Client: The target is restriction endonuclease subunit S from Pseudomonadota, or possibly one domain of it: MIALSEVTRQLTDRNGARFDRDLVMGVTKAEGIVPMREHVVAEDINRYLVLPPNGFAYNPMRINIGSIAMSEHEHDVIVSPDYVVFACKEDKLHPRFLNHLRRTKAWADFMTIAGNGSVRVRIYYASLAEFEFHLPPLDEQRAIIEVLDDAEREIAALEAERAALAKQRDALATELLTGRLRVPQAEAAP

The starting minibinder is: MEIMTYEEMKELLEAILESGDEDADDYAWDIFMYQMNKRKATKEEEDNNYAKYEKVVEEHEASQ

Computed backbone of the complex, before any changes:
Amino acid sequence: MIALSEVTRQLTDRNGARFDRDLVMGVTKAEGIVPMREHVVAEDINRYLVLPPNGFAYNPMRINIGSIAMSEHEHDVIVSPDYVVFACKEDKLHPRFLNHLRRTKAWADFMTIAGNGSVRVRIYYASLAEFEFHLPPLDEQRAIIEVLDDAEREIAALEAERAALAKQRDALATELLTGRLRVPQAEAAP
Amino acid sequence: MEIMTYEEMKELLEAILESGDEDADDYAWDIFMYQMNKRKATKEEEDNNYAKYEKVVEEHEASQ
């Protein structure tokens, strides 16, 4: 068991004048680190935080409901200083391992305790980094990542198939319930 | 983006949530924080107004 503080570090590097407004990103639960809409970007972005590839950014007010993401951009981007930015010490913790770990029940339970179950309680890095977990060696982390990525791909494929079948069912129901398609009627036995 | 009254912000947040986007609430939070930062809200003001934002989200979900 180790604490997240032992294998991550908070990043506080500021943009200054390095990056343009088109590299301002926001944190989303489903789509991850994506461009922030211009009308919600501050006039002065010099204070925005630098988020490197494989770095994590999260919403300290909403992390308990999954507002955290790893950057999958191949270059630095910047985020509002309202987010918290941290990164793995990659000689000890693979970013993709953490990216799976944050989806576990143990992670969710810890976020609830750290936030006292209130949406008004902010979870900053010092509190987040107290999370304890089992950390295997990097080679085992990579093997675990591979297994979990394979499982996620299979789940996504099944979900797509289910969605396609549901769409087919809805189309069939429309055709039958409007009378455009008729079911063969079973003959009544005298 | 101009500073909004809370009624104007509520109407905008409701419209965003009606989009049905899974991440609509993240976009709504970006708007909320922009408004708080632009008016230089205190932490107490942010917390009180965040509770109102969460109530809008809850009422939207209840109406679906």

Where do they meet?

Consultant: Mostly at target loops. The binder's second helix and the loop before it face the stretch from Thr28 to Glu43, along with Asn59, Met61, Arg62, Asp82 and Tyr83. Its third helix reaches Arg120 and Arg122. All structures and binding effects here are computed, not measured. Each trial is compared with the baseline, the best design so far.

Client: The binder's loop residue Glu22 rests on target Ala30. Does glutamate 22 to isoleucine improve the fit?

Consultant: No, predicted binding is about unchanged, so the baseline stays. Isoleucine also rests on Ala30, suggesting that this contact needs no charge.

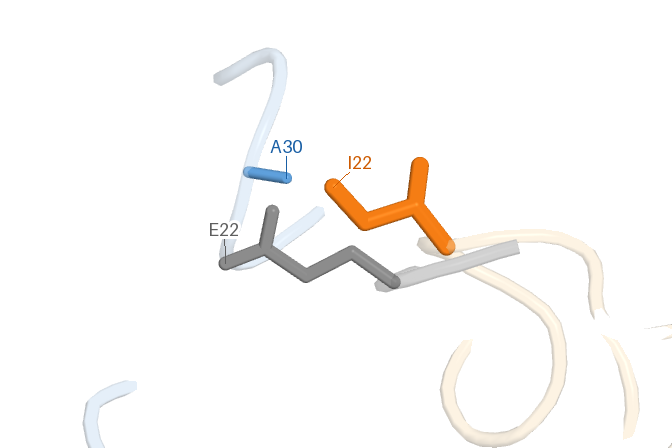
Glutamate 22 to isoleucine beside target Ala30, with the old side chain gray, the new one orange and target residues blue. Dashes in these pictures mark polar contacts in a single prediction; the text goes by what most predictions agree on, which may be fewer bonds.

Client: In the second helix, binder Met33 lies against target Asp82. Does binding get better or worse with methionine 33 to lysine?

Consultant: Better, most likely, and this becomes the baseline. Lysine keeps the contact and adds a salt bridge to Asp82, plausibly supplying the countercharge that methionine lacks. Binder Asp26 also gains a bridge to target Arg62.

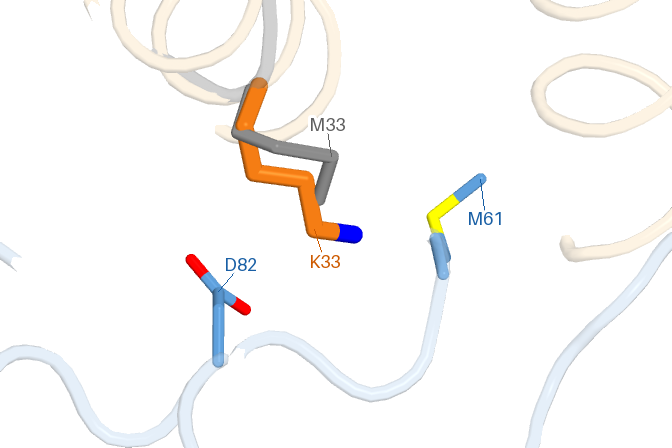
Methionine 33 to lysine, with target Met61 and Asp82.

Client: Binder Tyr27 touches target Arg37 and hydrogen-bonds to His39, while binder Glu46 pairs with Arg122. Would tyrosine 27 to glycine plus glutamate 46 to lysine be preferred?

Consultant: No, the baseline is predicted to bind far better, and the variant has no reliable placement. Glycine removes the ring and can loosen a helix, while lysine brings positive charge toward an arginine. Either could be responsible.

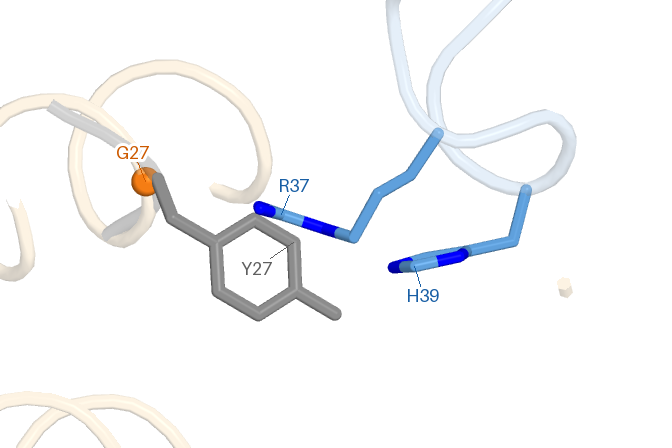
Tyrosine 27 to glycine, with target Arg37 and His39.

Client: Binder Asp25 bridges target Lys29 and Arg62, and binder Tyr34 sits against Val40. Do aspartate 25 to tyrosine and tyrosine 34 to tryptophan make a better binder?

Consultant: No, a far poorer one in the predictions, with no trustworthy docking. Losing the acid between two positive groups is a plausible cause, though the bulkier tryptophan may contribute.

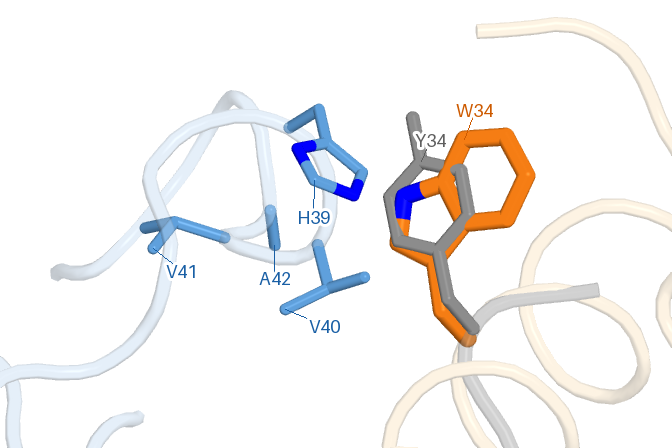
Tyrosine 34 to tryptophan, with target His39, Val40, Val41 and Ala42.

Client: Binder Trp29 contacts target Asn59, Met61, Arg62 and Tyr83, while Val56 in the third helix has no lasting target contact. Would tryptophan 29 to histidine with valine 56 to isoleucine mature affinity?

Consultant: Yes, predicted affinity rises, and both enter the baseline. His29 still touches Met61 and Arg62 and now hydrogen-bonds to Asn59, so a smaller polar ring may suit this spot. Ile56 makes no consistent contact, but this trial cannot separate the two replacements.

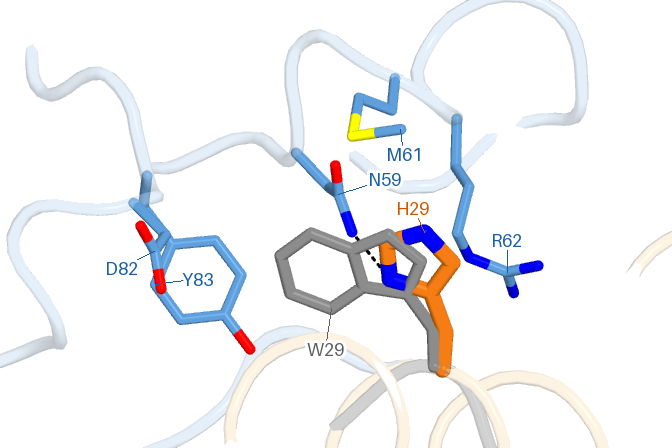
Tryptophan 29 to histidine, with target Asn59, Met61, Arg62, Asp82 and Tyr83.

Client: Binder Asp23 touches target Thr28 and bonds to Ala30's backbone, close to the similarly charged Glu31. Binder Phe32 only grazes Met61. Do aspartate 23 to glutamate and phenylalanine 32 to histidine improve complementarity?

Consultant: No, predicted binding worsens sharply, and the binding position becomes uncertain. Glutamate keeps the negative charge and may be too long for the backbone bond. Alternatively, histidine could disturb the binder's own packing.

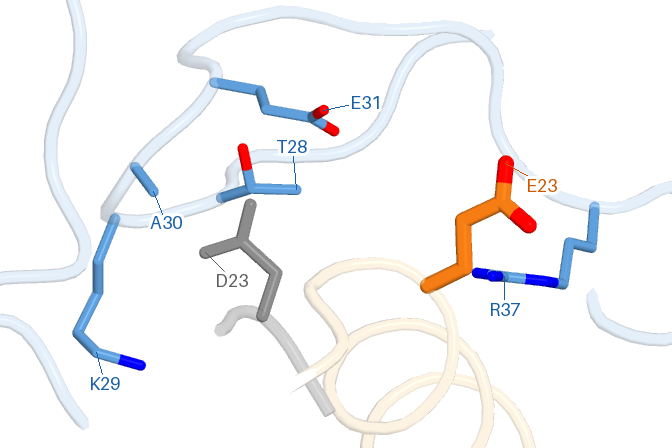
Aspartate 23 to glutamate, laid onto the earlier design's pose, with target Thr28, Lys29, Ala30, Glu31 and Arg37.

Client: Binder Lys33 lies along target Met61 and pairs with Asp82. Is binding better or worse with lysine 33 back to methionine?

Consultant: Worse, most likely. Methionine touches Asp82 but loses the salt bridge and the Met61 contact. A new bond from binder Glu22 to target Lys29 evidently does not compensate. Both directions of this swap favor lysine.

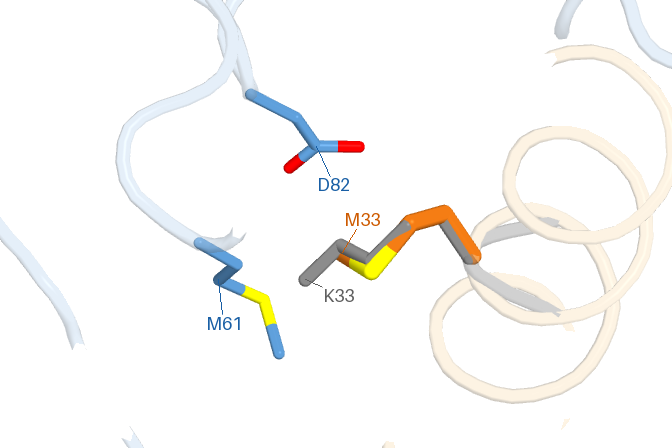
Lysine 33 to methionine, with target Met61 and Asp82.

Client: Binder Arg39, in the second helix, has no persistent target contact. Would arginine 39 to leucine be preferred?

Consultant: No, the baseline is expected to bind better. Leucine makes no regular contact either. Elsewhere, binder Asp30 loses target Val40 and binder Lys43 gains contact with Arg122, but these shifts do not clearly explain the result.

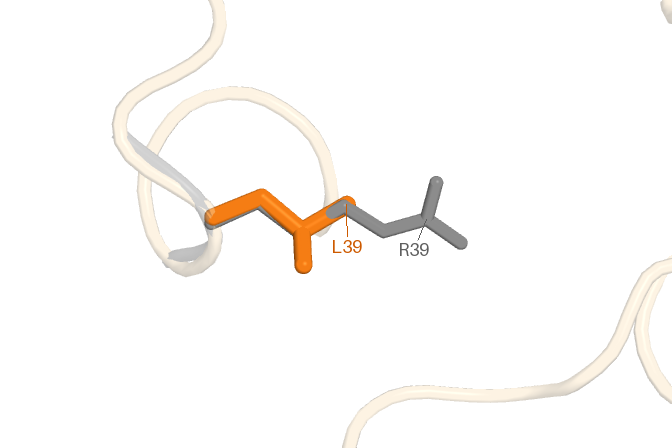
Arginine 39 to leucine, with no target residue near enough to draw.

Client: Binder His29 hydrogen-bonds to target Asn59 and touches Met61 and Arg62. Does histidine 29 back to tryptophan give a better binder?

Consultant: No, a poorer one, as modelled. Tryptophan touches all three but lacks the hydrogen bond. Since Ile56 stays, this isolates histidine's advantage, which probably comes from that bond.

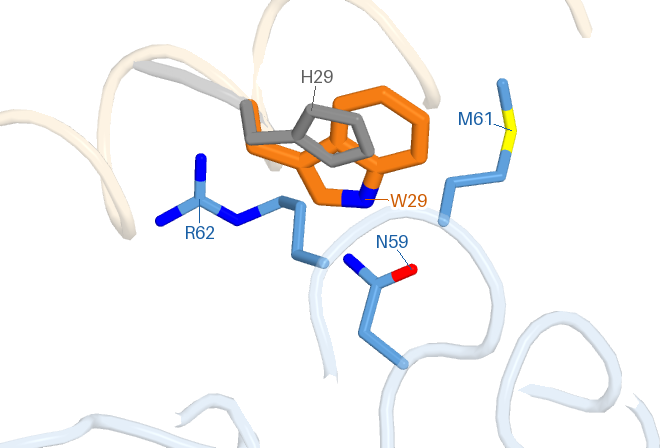
Histidine 29 to tryptophan, with target Asn59, Met61 and Arg62.

Client: Binder Asp25 pairs with target Lys29 and Arg62, and binder Phe32 skims Met61. Would aspartate 25 to tryptophan with phenylalanine 32 to leucine mature affinity?

Consultant: No, predicted affinity erodes severely, and no dependable complex emerges. Again an uncharged ring replaces the acid, forfeiting its salt bridges, although the leucine may share the blame.

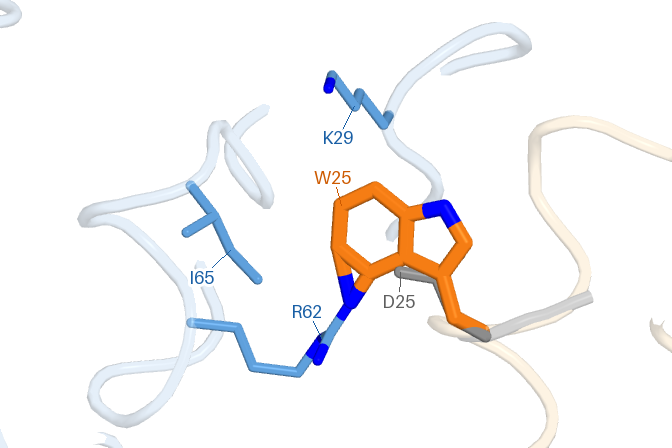
Aspartate 25 to tryptophan, with target Lys29, Arg62 and Ile65.

Client: Binder Asp26 touches target Thr28, bonds to Lys29's backbone, and pairs with Lys29 and Arg62. Binder Tyr27 meets Arg37 and His39. Do aspartate 26 to glutamine and tyrosine 27 to lysine improve the fit?

Consultant: No, computed binding is far worse, with no convincing pose. Together they remove an acid and add a positive charge beside basic target residues, a likely mismatch.

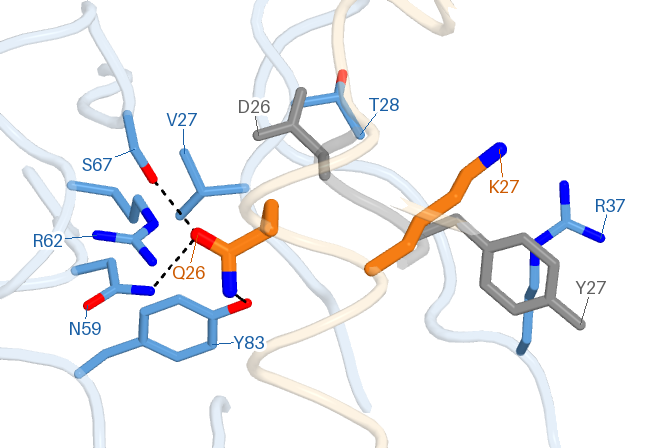
Aspartate 26 to glutamine and tyrosine 27 to lysine, with target residues including Thr28, Arg37, Arg62 and Tyr83.

Client: Binder Glu22 rests on target Ala30, and binder Asp23 meets Thr28 and Ala30 near Glu31. Is binding better or worse with glutamate 22 to isoleucine plus aspartate 23 to asparagine?

Consultant: Better, most likely, and both join the baseline. Ile22 stays on Ala30, while Asn23 keeps Thr28 and hydrogen-bonds to Glu31. Binder Asp21 gains a salt bridge to target Arg37, though Asp26 loses its bridge to Lys29. Isoleucine alone made no clear difference earlier, so relieving repulsion at position 23 is the likelier cause, although asparagine is never tried alone.

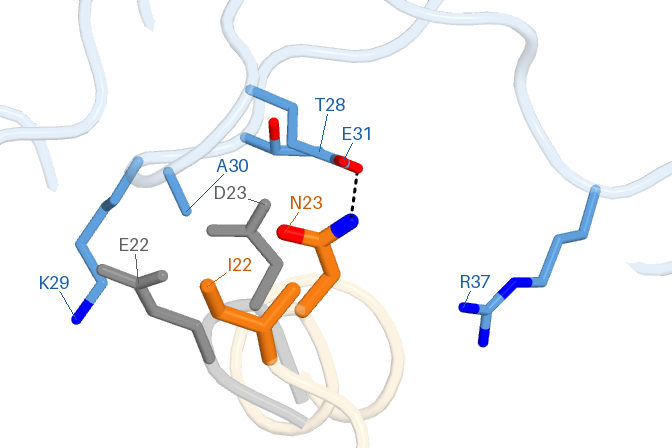
Aspartate 23 to asparagine and glutamate 22 to isoleucine, with target Thr28, Lys29, Ala30, Glu31 and Arg37.

Client: In the third helix, binder Lys43 touches target Arg122 despite their like charges, and binder Glu46 pairs with it. Would lysine 43 to isoleucine with glutamate 46 to tyrosine be preferred?

Consultant: No, the predictions favor the baseline. Ile43 has no stable contact, and Tyr46 lies against target Met61 instead. The lost salt bridge may outweigh any relief from repulsion.

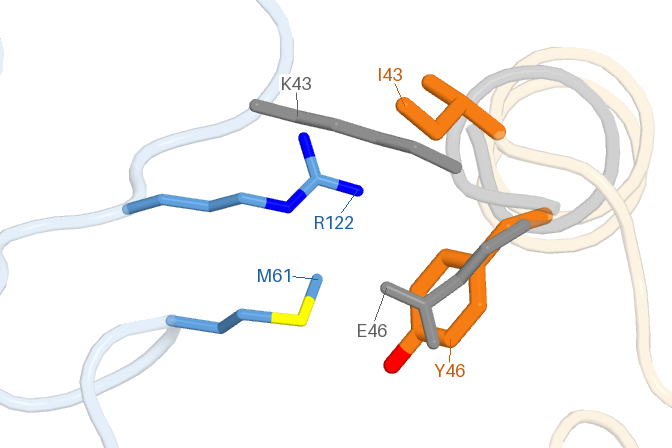
Glutamate 46 to tyrosine and lysine 43 to isoleucine, with target Met61 and Arg122.

Client: Take that same bridge from binder Glu46 to target Arg122. Does glutamate 46 to aspartate make a better binder?

Consultant: No, it is predicted to be far poorer. Asp46 holds no steady contact, and binder Asp30 and Lys33 lose their packing against target Val40 and Asp82, respectively. The charge is the same, but aspartate is one carbon shorter, so reach appears to matter.

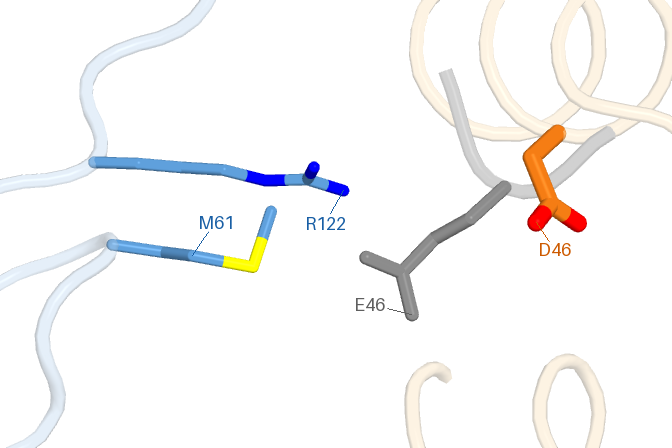
Glutamate 46 to aspartate, with target Met61 and Arg122.

Client: Binder Asp25 bridges target Lys29 and Arg62, and binder Lys38 pairs with Glu43. Would aspartate 25 to asparagine with lysine 38 to proline mature affinity?

Consultant: No, predicted affinity falls steeply, and the placement is unreliable. Asparagine keeps the size but drops the charge. Proline gives up another salt bridge and may distort the helix, so neither can be singled out.

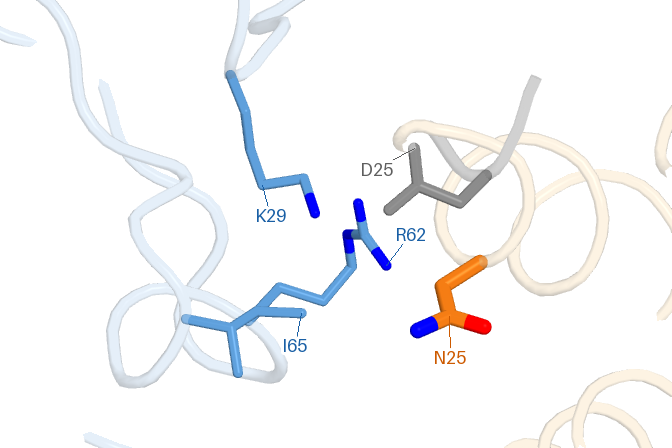
Aspartate 25 to asparagine, laid onto the earlier design's pose, with target Lys29, Arg62 and Ile65.

Client: Binder Tyr34 covers target Val40 and Val41. Binder Asp47 bonds to Arg120's backbone and pairs with Arg122. Do tyrosine 34 to leucine and aspartate 47 to tryptophan improve complementarity?

Consultant: No, modelled binding is far worse. Leu34 reaches only Val40. Trp47 touches both arginines but makes neither polar interaction, and binder Tyr50 loses contact with Arg120. Both reduced coverage and lost charge could contribute.

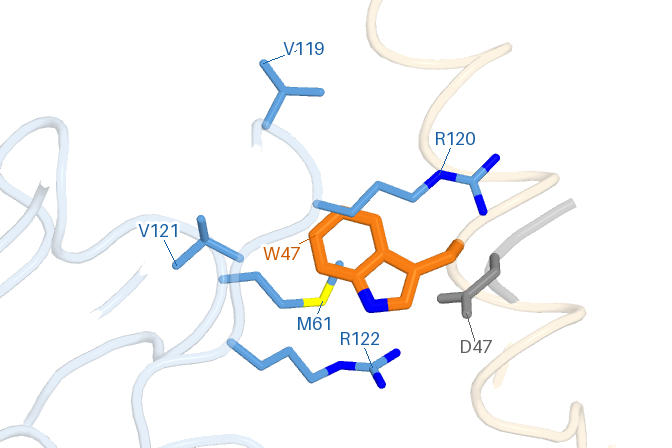
Aspartate 47 to tryptophan, with target Met61, Val119, Arg120, Val121 and Arg122.

Client: Binder Lys43 sits against target Arg122, and binder Glu54 pairs with Arg120. Is binding better or worse with lysine 43 to glutamate plus glutamate 54 to methionine?

Consultant: Most likely neither, so the baseline stands. Glu43 touches Arg122 without forming a salt bridge, and Met54 loses the link to Arg120. Reduced repulsion may offset that loss, or both positions may matter little.

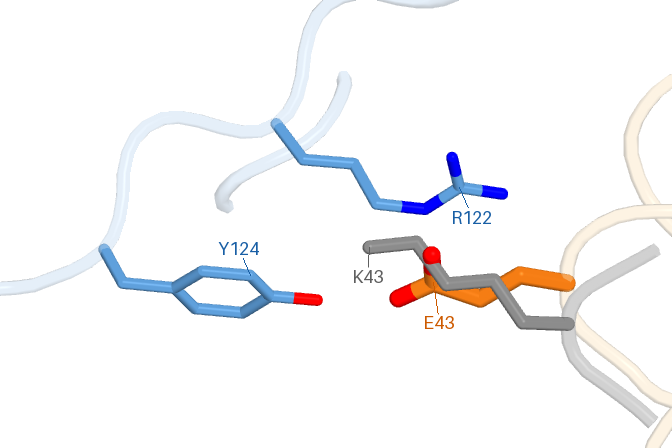
Lysine 43 to glutamate, with target Arg122 and Tyr124.

Client: Which design comes out best overall?

Consultant: The one carrying Ile22, Asn23, His29, Lys33 and Ile56. It has a confidently modelled interface and is predicted to bind far better than the start: MEIMTYEEMKELLEAILESGDINADDYAHDIFKYQMNKRKATKEEEDNNYAKYEKIVEEHEASQ

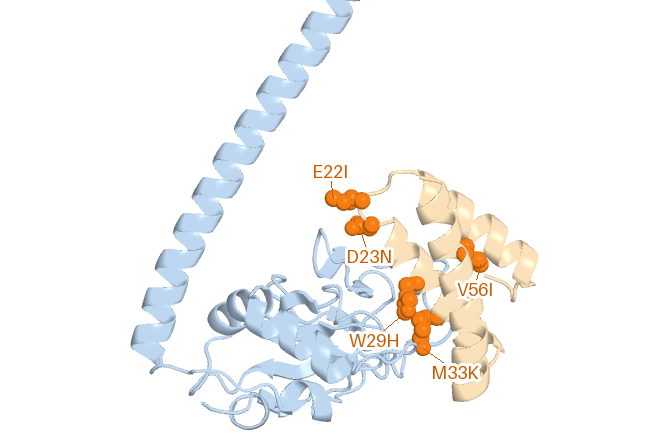
The final complex, with the target pale blue, the binder pale orange and side chains that differ from the start as orange spheres.

Client: So what does this target want from a binder?

Consultant: The predictions favor matched charges and hydrogen bonds. The clearest preferences are lysine at binder position 33 for target Asp82, histidine at 29 for Asn59, and glutamate at 46, long enough to reach Arg122.

Paired replacements give less certain support for neutral asparagine at 23 beside target Glu31, aspartates at 25 and 26 facing Lys29 and Arg62, and aspartate at 47 for Arg122. They also support keeping tyrosines at 27, against Arg37 and His39, and at 34, over Val40 and Val41. Position 22 accepts either glutamate or isoleucine.

The predictions argue against trading salt-bridging acids for bulky rings, shortening Glu46, or putting glycine or proline in the second helix. Residues with little direct contact, such as binder Phe32 and Arg39, also deserve caution.